A minibinder against the DsrE/DsrF-like family protein of Sulfobacillus thermosulfidooxidans

Target sequence: MRSALIVLSRFTSEPYSVRGILHMAREMAKHGVNVEVLALSTGIEVFRKNGEYADLFGPLLRELQGLGIRLAACTNAMKTAELTKDDMFPADLYVIGGQEVIARSRYGYQILTF

Starting binder sequence: MYEFKSVDQRMRPLVAAQRAMEQVEREGNKELARALYDFQPDAGAAELLEYLRANGVDVDPDRL

The two are predicted to dock like this:
Amino acid sequence: MRSALIVLSRFTSEPYSVRGILHMAREMAKHGVNVEVLALSTGIEVFRKNGEYADLFGPLLRELQGLGIRLAACTNAMKTAELTKDDMFPADLYVIGGQEVIARSRYGYQILTF
Amino acid sequence: MYEFKSVDQRMRPLVAAQRAMEQVEREGNKELARALYDFQPDAGAAELLEYLRANGVDVDPDRL
């Protein structure tokens, strides 16, 4: 794969799988894959600032951005979670999640849903 | 037939391993889920697959 859209659709009270998904994104980028991470549904919680997991995820999200990974937030997921941009780690893109999946698929991205 | 290993071929086992670890977590096996994530930080895809299989997790390395 040359480009991957990693869709993060789930966030739980023990978010070990989320951390593992972000570590996978980092490895893909280090191997020259063009990576975007799209958070939708409850996955939007990965971006929550000042939450229980902000100290775990904030530094990792910054590291991913430093590697050129684009972070995308689904605006419908933000509305459902009652998150504004001020409540969140600053994503690179704010999109309707389903439309973004279609757009990346049309550009030949591998879509990997978690 | 001549074949180069693409980035895709190198990354498929990593994706498959991550899906397997996610499934262990969803099934509520907290002890194994924690052990897998404690093992993971610097492990390569082959090492992760071997560890998963040694712990009874069946992994399809071609699953995306």

All structures and binding effects described here, however plausible, are computed predictions rather than measurements.

Step 1 mutates E to Q at position 25, in the binder's first helix. Versus the parent, here the starting design, it is predicted to bind worse. Binder E25 hydrogen bonds to target S17, including its backbone, whereas the variant has no reliable docked position. An amide is a weaker hydrogen bond acceptor than a carboxylate, which may account for the loss. E25 stays.

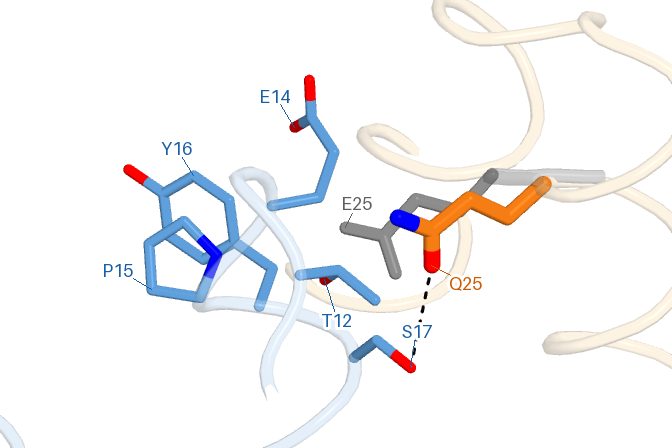
E to Q at position 25 near target E14, Y16 and S17, with the old side chain gray, the new one orange and target residues blue. In every panel, a dashed line is a polar contact in that particular model; some don't hold up in repeat predictions, and the text doesn't count them.

Step 2 changes V to N at position 15, also in the first helix. Following this mutation, the binder is expected to hold the target less tightly. Binder V15 rests against target M24 and L112, and the variant cannot be placed with confidence. Asparagine, short, polar and a poor helix former, probably offers this greasy patch little. The mutation is dropped.

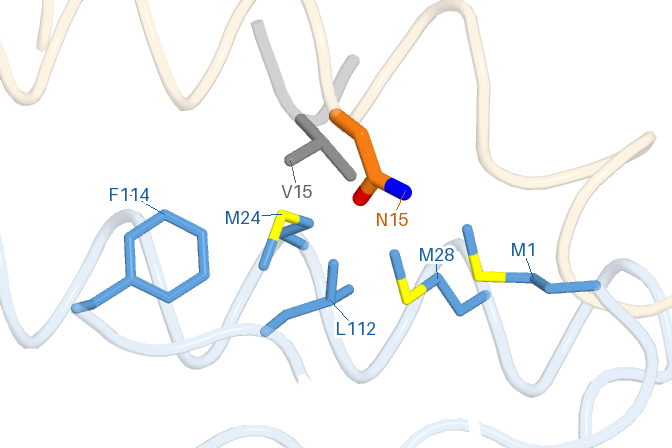
V to N at position 15, overlaid on the parent's pose, with target M24, M28, L112 and F114.

Step 3 tries Q to M at position 18. The modelled interface is plausibly as stable as before. Methionine keeps the first helix in contact with target G20, I21, M24 and F114 but gives up glutamine's hydrogen bond to the target S17 backbone. Filling this space may matter more than the bond. The parent keeps Q18.

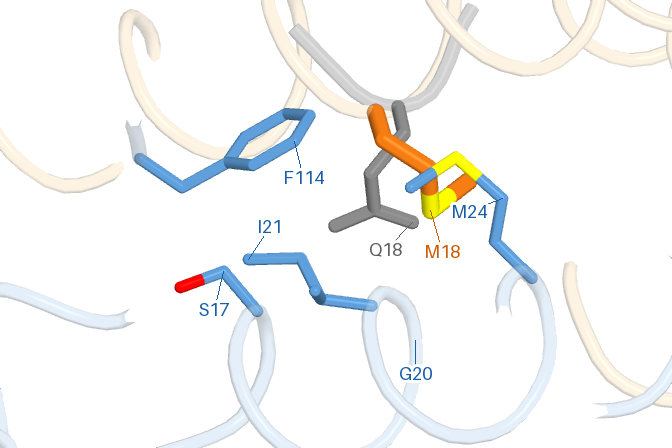
Q to M at position 18 among target S17, G20, I21, M24 and F114.

Step 4 is E to K at position 25. When it is applied, predicted contact with the target weakens. The hydrogen bonds to target S17 give way to an uncertain pose. Lysine's side chain cannot accept a hydrogen bond, so both substitutions here suggest that this parent relies on the carboxylate. E25 remains.

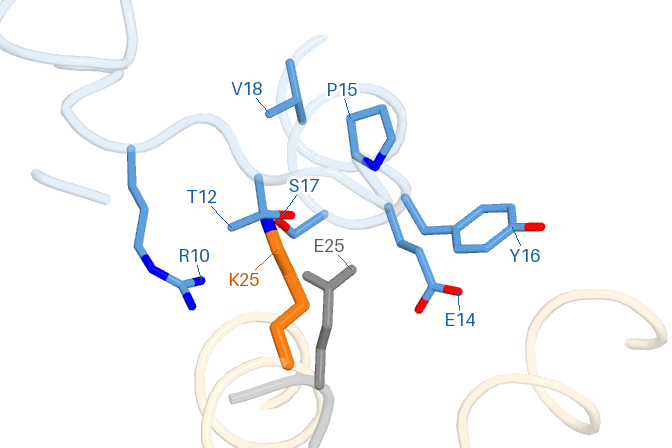
E to K at position 25, overlaid on the parent's pose, near target E14, Y16 and S17.

Step 5 combines D to M at position 8 with R to N at position 10. Versus the parent, the pair is predicted to bind better. The old first-helix residues only graze target M1 and H31 respectively, and neither replacement makes a lasting contact. Elsewhere, the backbone of binder P41 gains a hydrogen bond to target R26, while binder M11, V15 and E22 lose contact with target H31, M24 and F114, respectively. The binder may be settling differently, but neither mutation can be credited alone. Both carry forward.

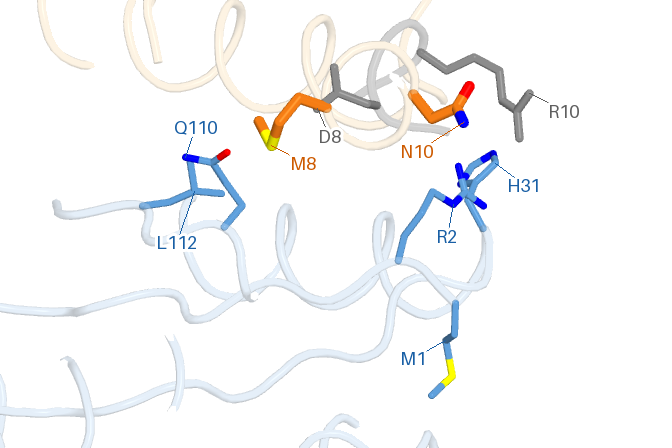
D to M at position 8 and R to N at position 10, with target M1, R2, H31, Q110 and L112.

Step 6 pairs M to L at position 8 with Y to F at position 37. Following these mutations, the binder is expected to bind less tightly. Binder M8 has no stable target contact, while Y37, in the second helix, lies against target Y16, S17 and G20. The variant has no dependable pose. Losing the tyrosine hydroxyl is a possible cause, though the two changes are not separated. Neither is kept.

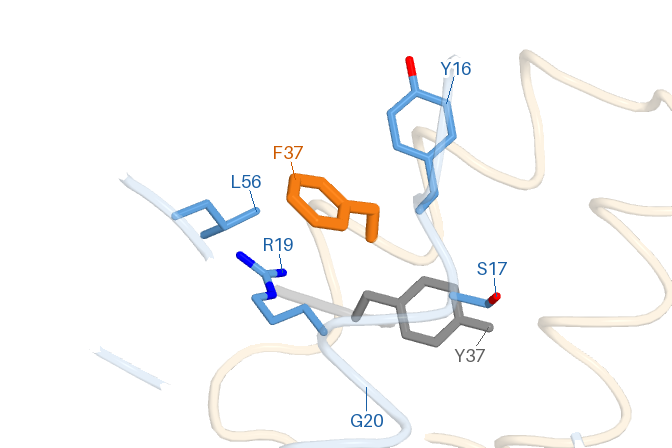
Y to F at position 37, with target Y16, S17, R19 and G20.

Step 7 mutates G to D at position 44, in a binder loop. The predicted interface is about as stable as before. Neither residue engages the target consistently. Binder Y37 gains a hydrogen bond to target S17 and binder L64 reaches target Q110, without apparent benefit. The parent stands.

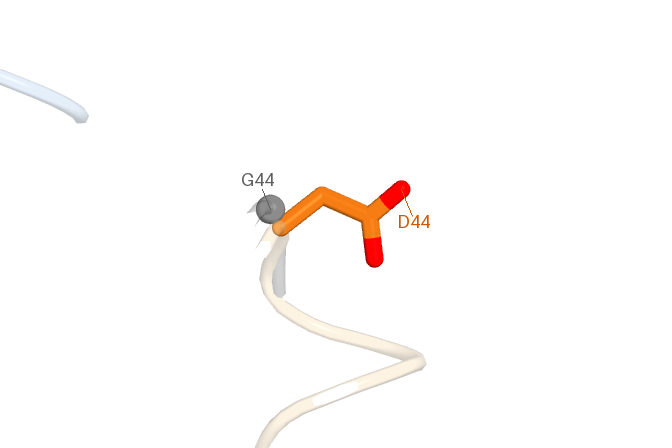
G to D at position 44, with no target residue close enough to draw.

Step 8 changes P to Q at position 41, in the second helix. With this mutation, contact with the target should strengthen, according to the prediction. Glutamine preserves proline's contact with target H23 and the backbone hydrogen bond to target R26, and also reaches target R19. Its longer, polar side chain likely suits this basic surface. The gain comes even though binder R34 loses a salt bridge to target E14, binder E25 moves close to that same acid, and binder Y37 leaves target G20. Q41 joins the parent.

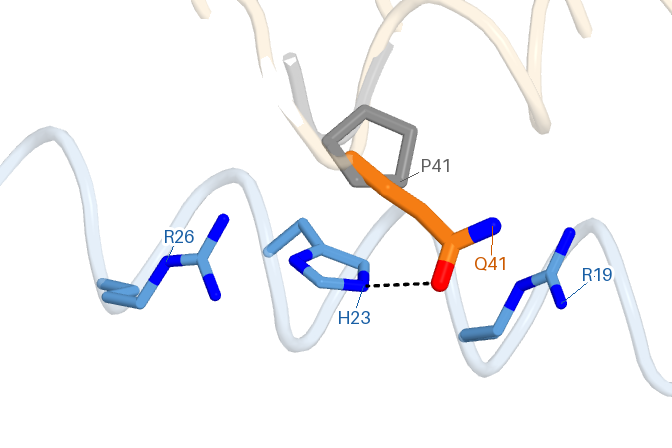
P to Q at position 41, with target R19, H23 and R26.

Step 9 combines L to I at position 14 with Q to R at position 40. Versus the parent, predicted binding is far worse. Binder L14 sits against target E27 and M28, and binder Q40 hydrogen bonds to the target G20 backbone while touching H23. No convincing pose survives. Isoleucine branches close to the backbone and arginine brings bulk and charge near a basic surface, so either could spoil the fit. Both are discarded.

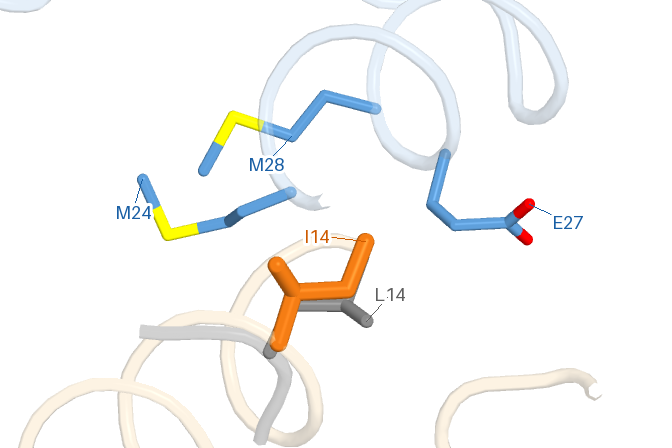
L to I at position 14, overlaid on the parent's pose, with target M24, E27 and M28.

Step 10 tries Y to R at position 37. Following this mutation, the binder is expected to bind far less tightly. The tyrosine lies against target Y16 and S17, whereas the arginine variant has no trustworthy placement. Trading a flat ring for a flexible, positive side chain near target R19 plausibly costs both packing and charge compatibility. Y37 stays.

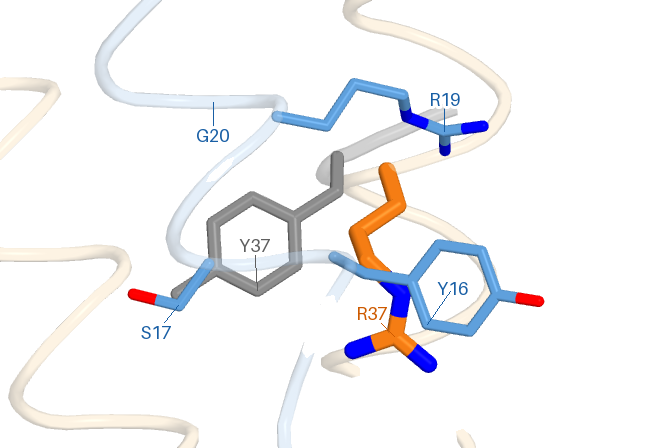
Y to R at position 37, overlaid on the parent's pose, with target Y16, S17, R19 and G20.

Step 11 is P to F at position 13. The modelled interface is much more stable. Neither residue makes sustained contact with the target. Binder N10 gains a hydrogen bond to target H31 and binder F4 leaves target R2, which hardly explains so large a change. Proline interrupts helical hydrogen bonding, so replacing it may steady the first helix and the binding residues along it. F13 carries forward.

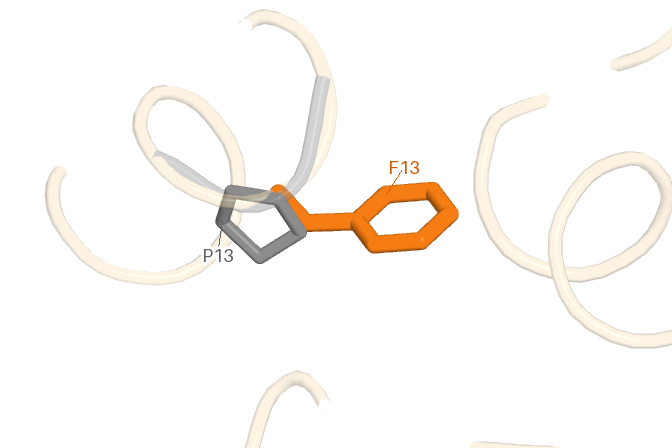
P to F at position 13, with no target residue close enough to draw.

Step 12 mutates N to L at position 10. When it is applied, predicted contact with the target strengthens. Leucine still touches target H31 but cannot make asparagine's hydrogen bond. Binder M11, L14 and Y37 gain contact with target R2, M24 and G20, respectively, while binder Q18 loses target M24. A nonpolar, helix-favoring residue seems worth more here than the bond. L10 enters the parent.

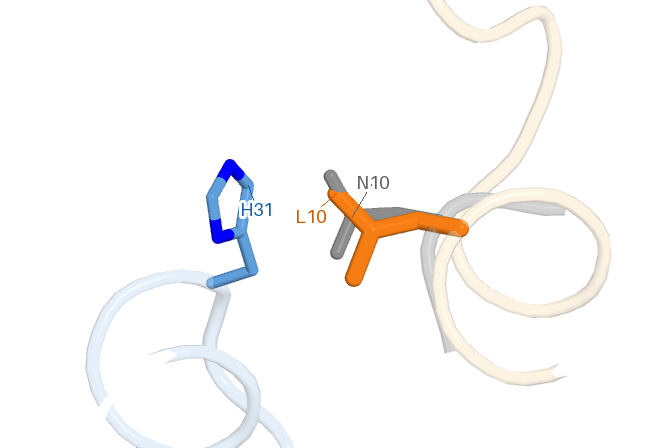
N to L at position 10 beside target H31.

Step 13 pairs G to D at position 44 with A to E at position 54. Versus the parent, the variant is predicted to bind about equally well. Binder position 44 only brushes target E27 with either residue, and position 54, in the third helix, stays clear of the interface. Both seem too peripheral to matter much, and neither mutation is kept.

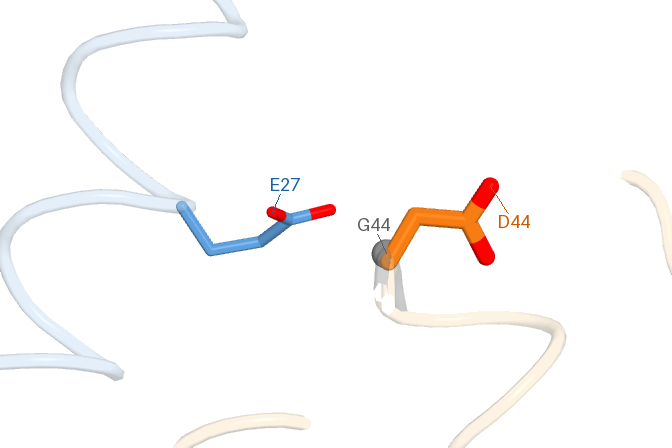
G to D at position 44 near target E27.

Step 14 changes V to E at position 15. Following this mutation, the binder is expected to bind about as tightly as the parent. Glutamate retains valine's contact with target L112, so the position need not be strictly hydrophobic. Its longer carbon stem and better helix propensity may supply what asparagine lacks in step 2, although the parent has also changed since then. V15 remains.

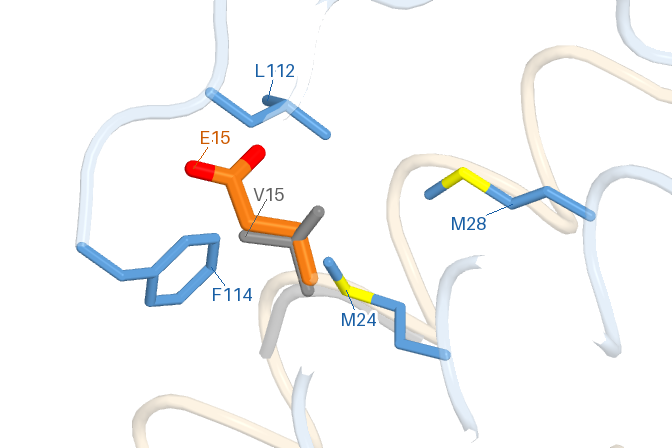
V to E at position 15, with target M24, M28, L112 and F114.

Step 15 tries K to P at position 30. The predicted interface is plausibly as stable as before. Neither residue holds a contact with the target, and the position lies early in the second helix, where proline is often tolerated. The parent is unchanged.

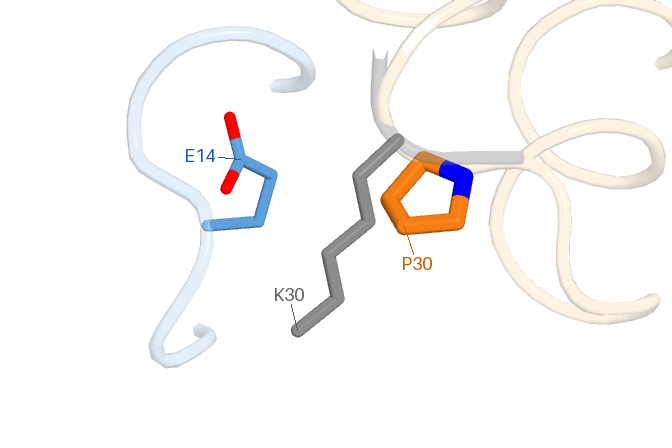
K to P at position 30, with target E14.

Step 16 is M to D at position 8, restoring the starting residue. With this mutation, modelled contact with the target persists at about the same strength. By now binder M8 touches target R2 and Q110. Aspartate keeps the R2 contact and adds a salt bridge to it, but both it and binder M11 lose Q110. Charge pairing appears to offset the lost packing. M8 stays.

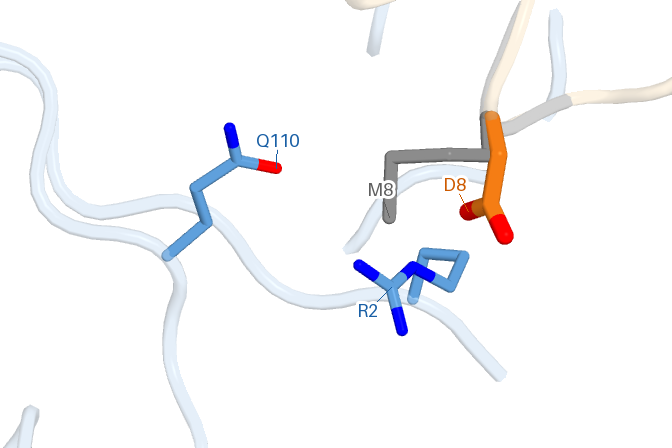
M to D at position 8, with target R2 and Q110.

Step 17 mutates Q to K at position 40. Versus the parent, it is predicted to bind worse. Lysine keeps the hydrogen bond to the target G20 backbone but leans on M24 instead of H23. Binder Q18 gains a hydrogen bond to target S17, yet binder Y37, Q41 and A45 lose packing against target G20, R19 and E27, respectively. A long, positive side chain here may unseat its neighbors, which would also fit step 9. Q40 is retained.

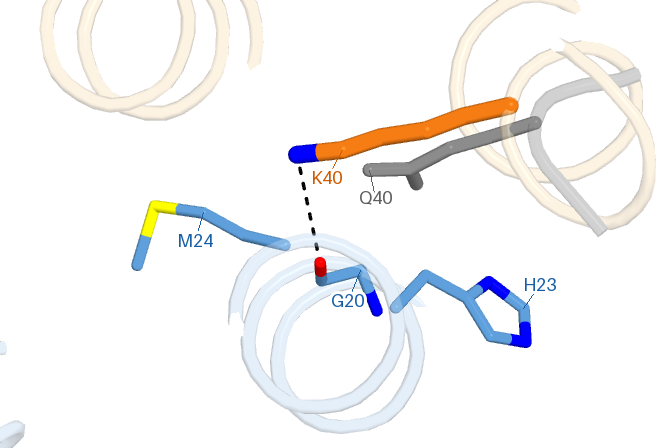
Q to K at position 40, with target G20, H23 and M24.

Step 18 changes K to R at position 30. Following this mutation, the binder is expected to bind about as tightly as the parent. Arginine forms a salt bridge with target E14 that lysine does not, but such pairs often add little when exposed to water. The mutation is not kept.

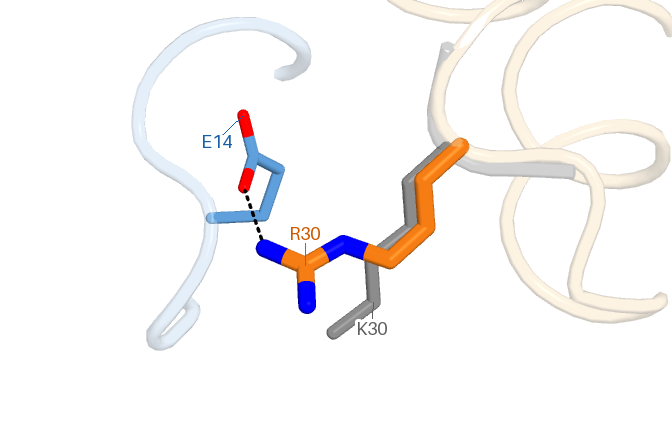
K to R at position 30, with target E14.

The best design is the one from step 12, carrying M8, L10, F13 and Q41. It has a confidently modelled interface and is predicted to bind far better than the start.

Final binder sequence: MYEFKSVMQLMRFLVAAQRAMEQVEREGNKELARALYDFQQDAGAAELLEYLRANGVDVDPDRL

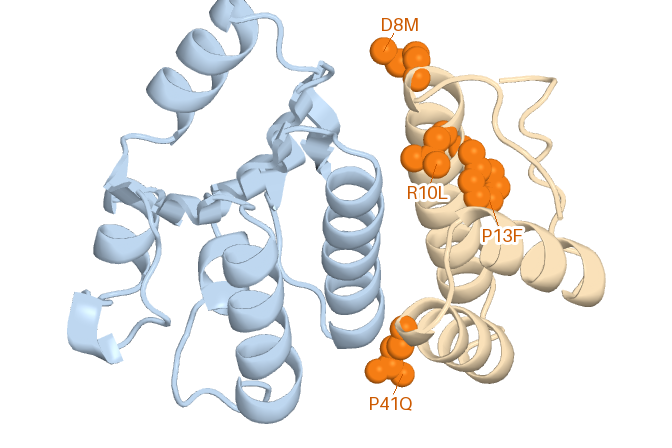
The final complex, with the target pale blue, the binder pale orange and the side chains that differ from the start as orange spheres.

For this target, the predictions favor a first helix with no proline at position 13 and a largely nonpolar face. Binder L10 meets target H31, and binder M11 and L14 cover the patch around target M24, M28 and V33. Position 15 accepts valine or glutamate against target L112, and position 18 accepts glutamine or methionine against target G20, I21 and F114. Position 8 can either pack against target R2 or pair with its charge. Binder R19 keeps a hydrogen bond to the target T113 backbone, though it is never varied.

In the second helix, the predictions favor tyrosine at 37 against target Y16, S17 and G20, and neutral, polar glutamines at 40 and 41 along target R19, G20, H23 and R26, with binder D38 pairing with target R19. They disfavor positive residues at 37 and 40. In the starting design they also disfavor asparagine at 15 and glutamine or lysine at 25, although binder E25 ends up beside the like charge of target E14 and is not retested there. The substitutions tried at 30, 44 and 54 bring no predicted gain, even when one adds a salt bridge.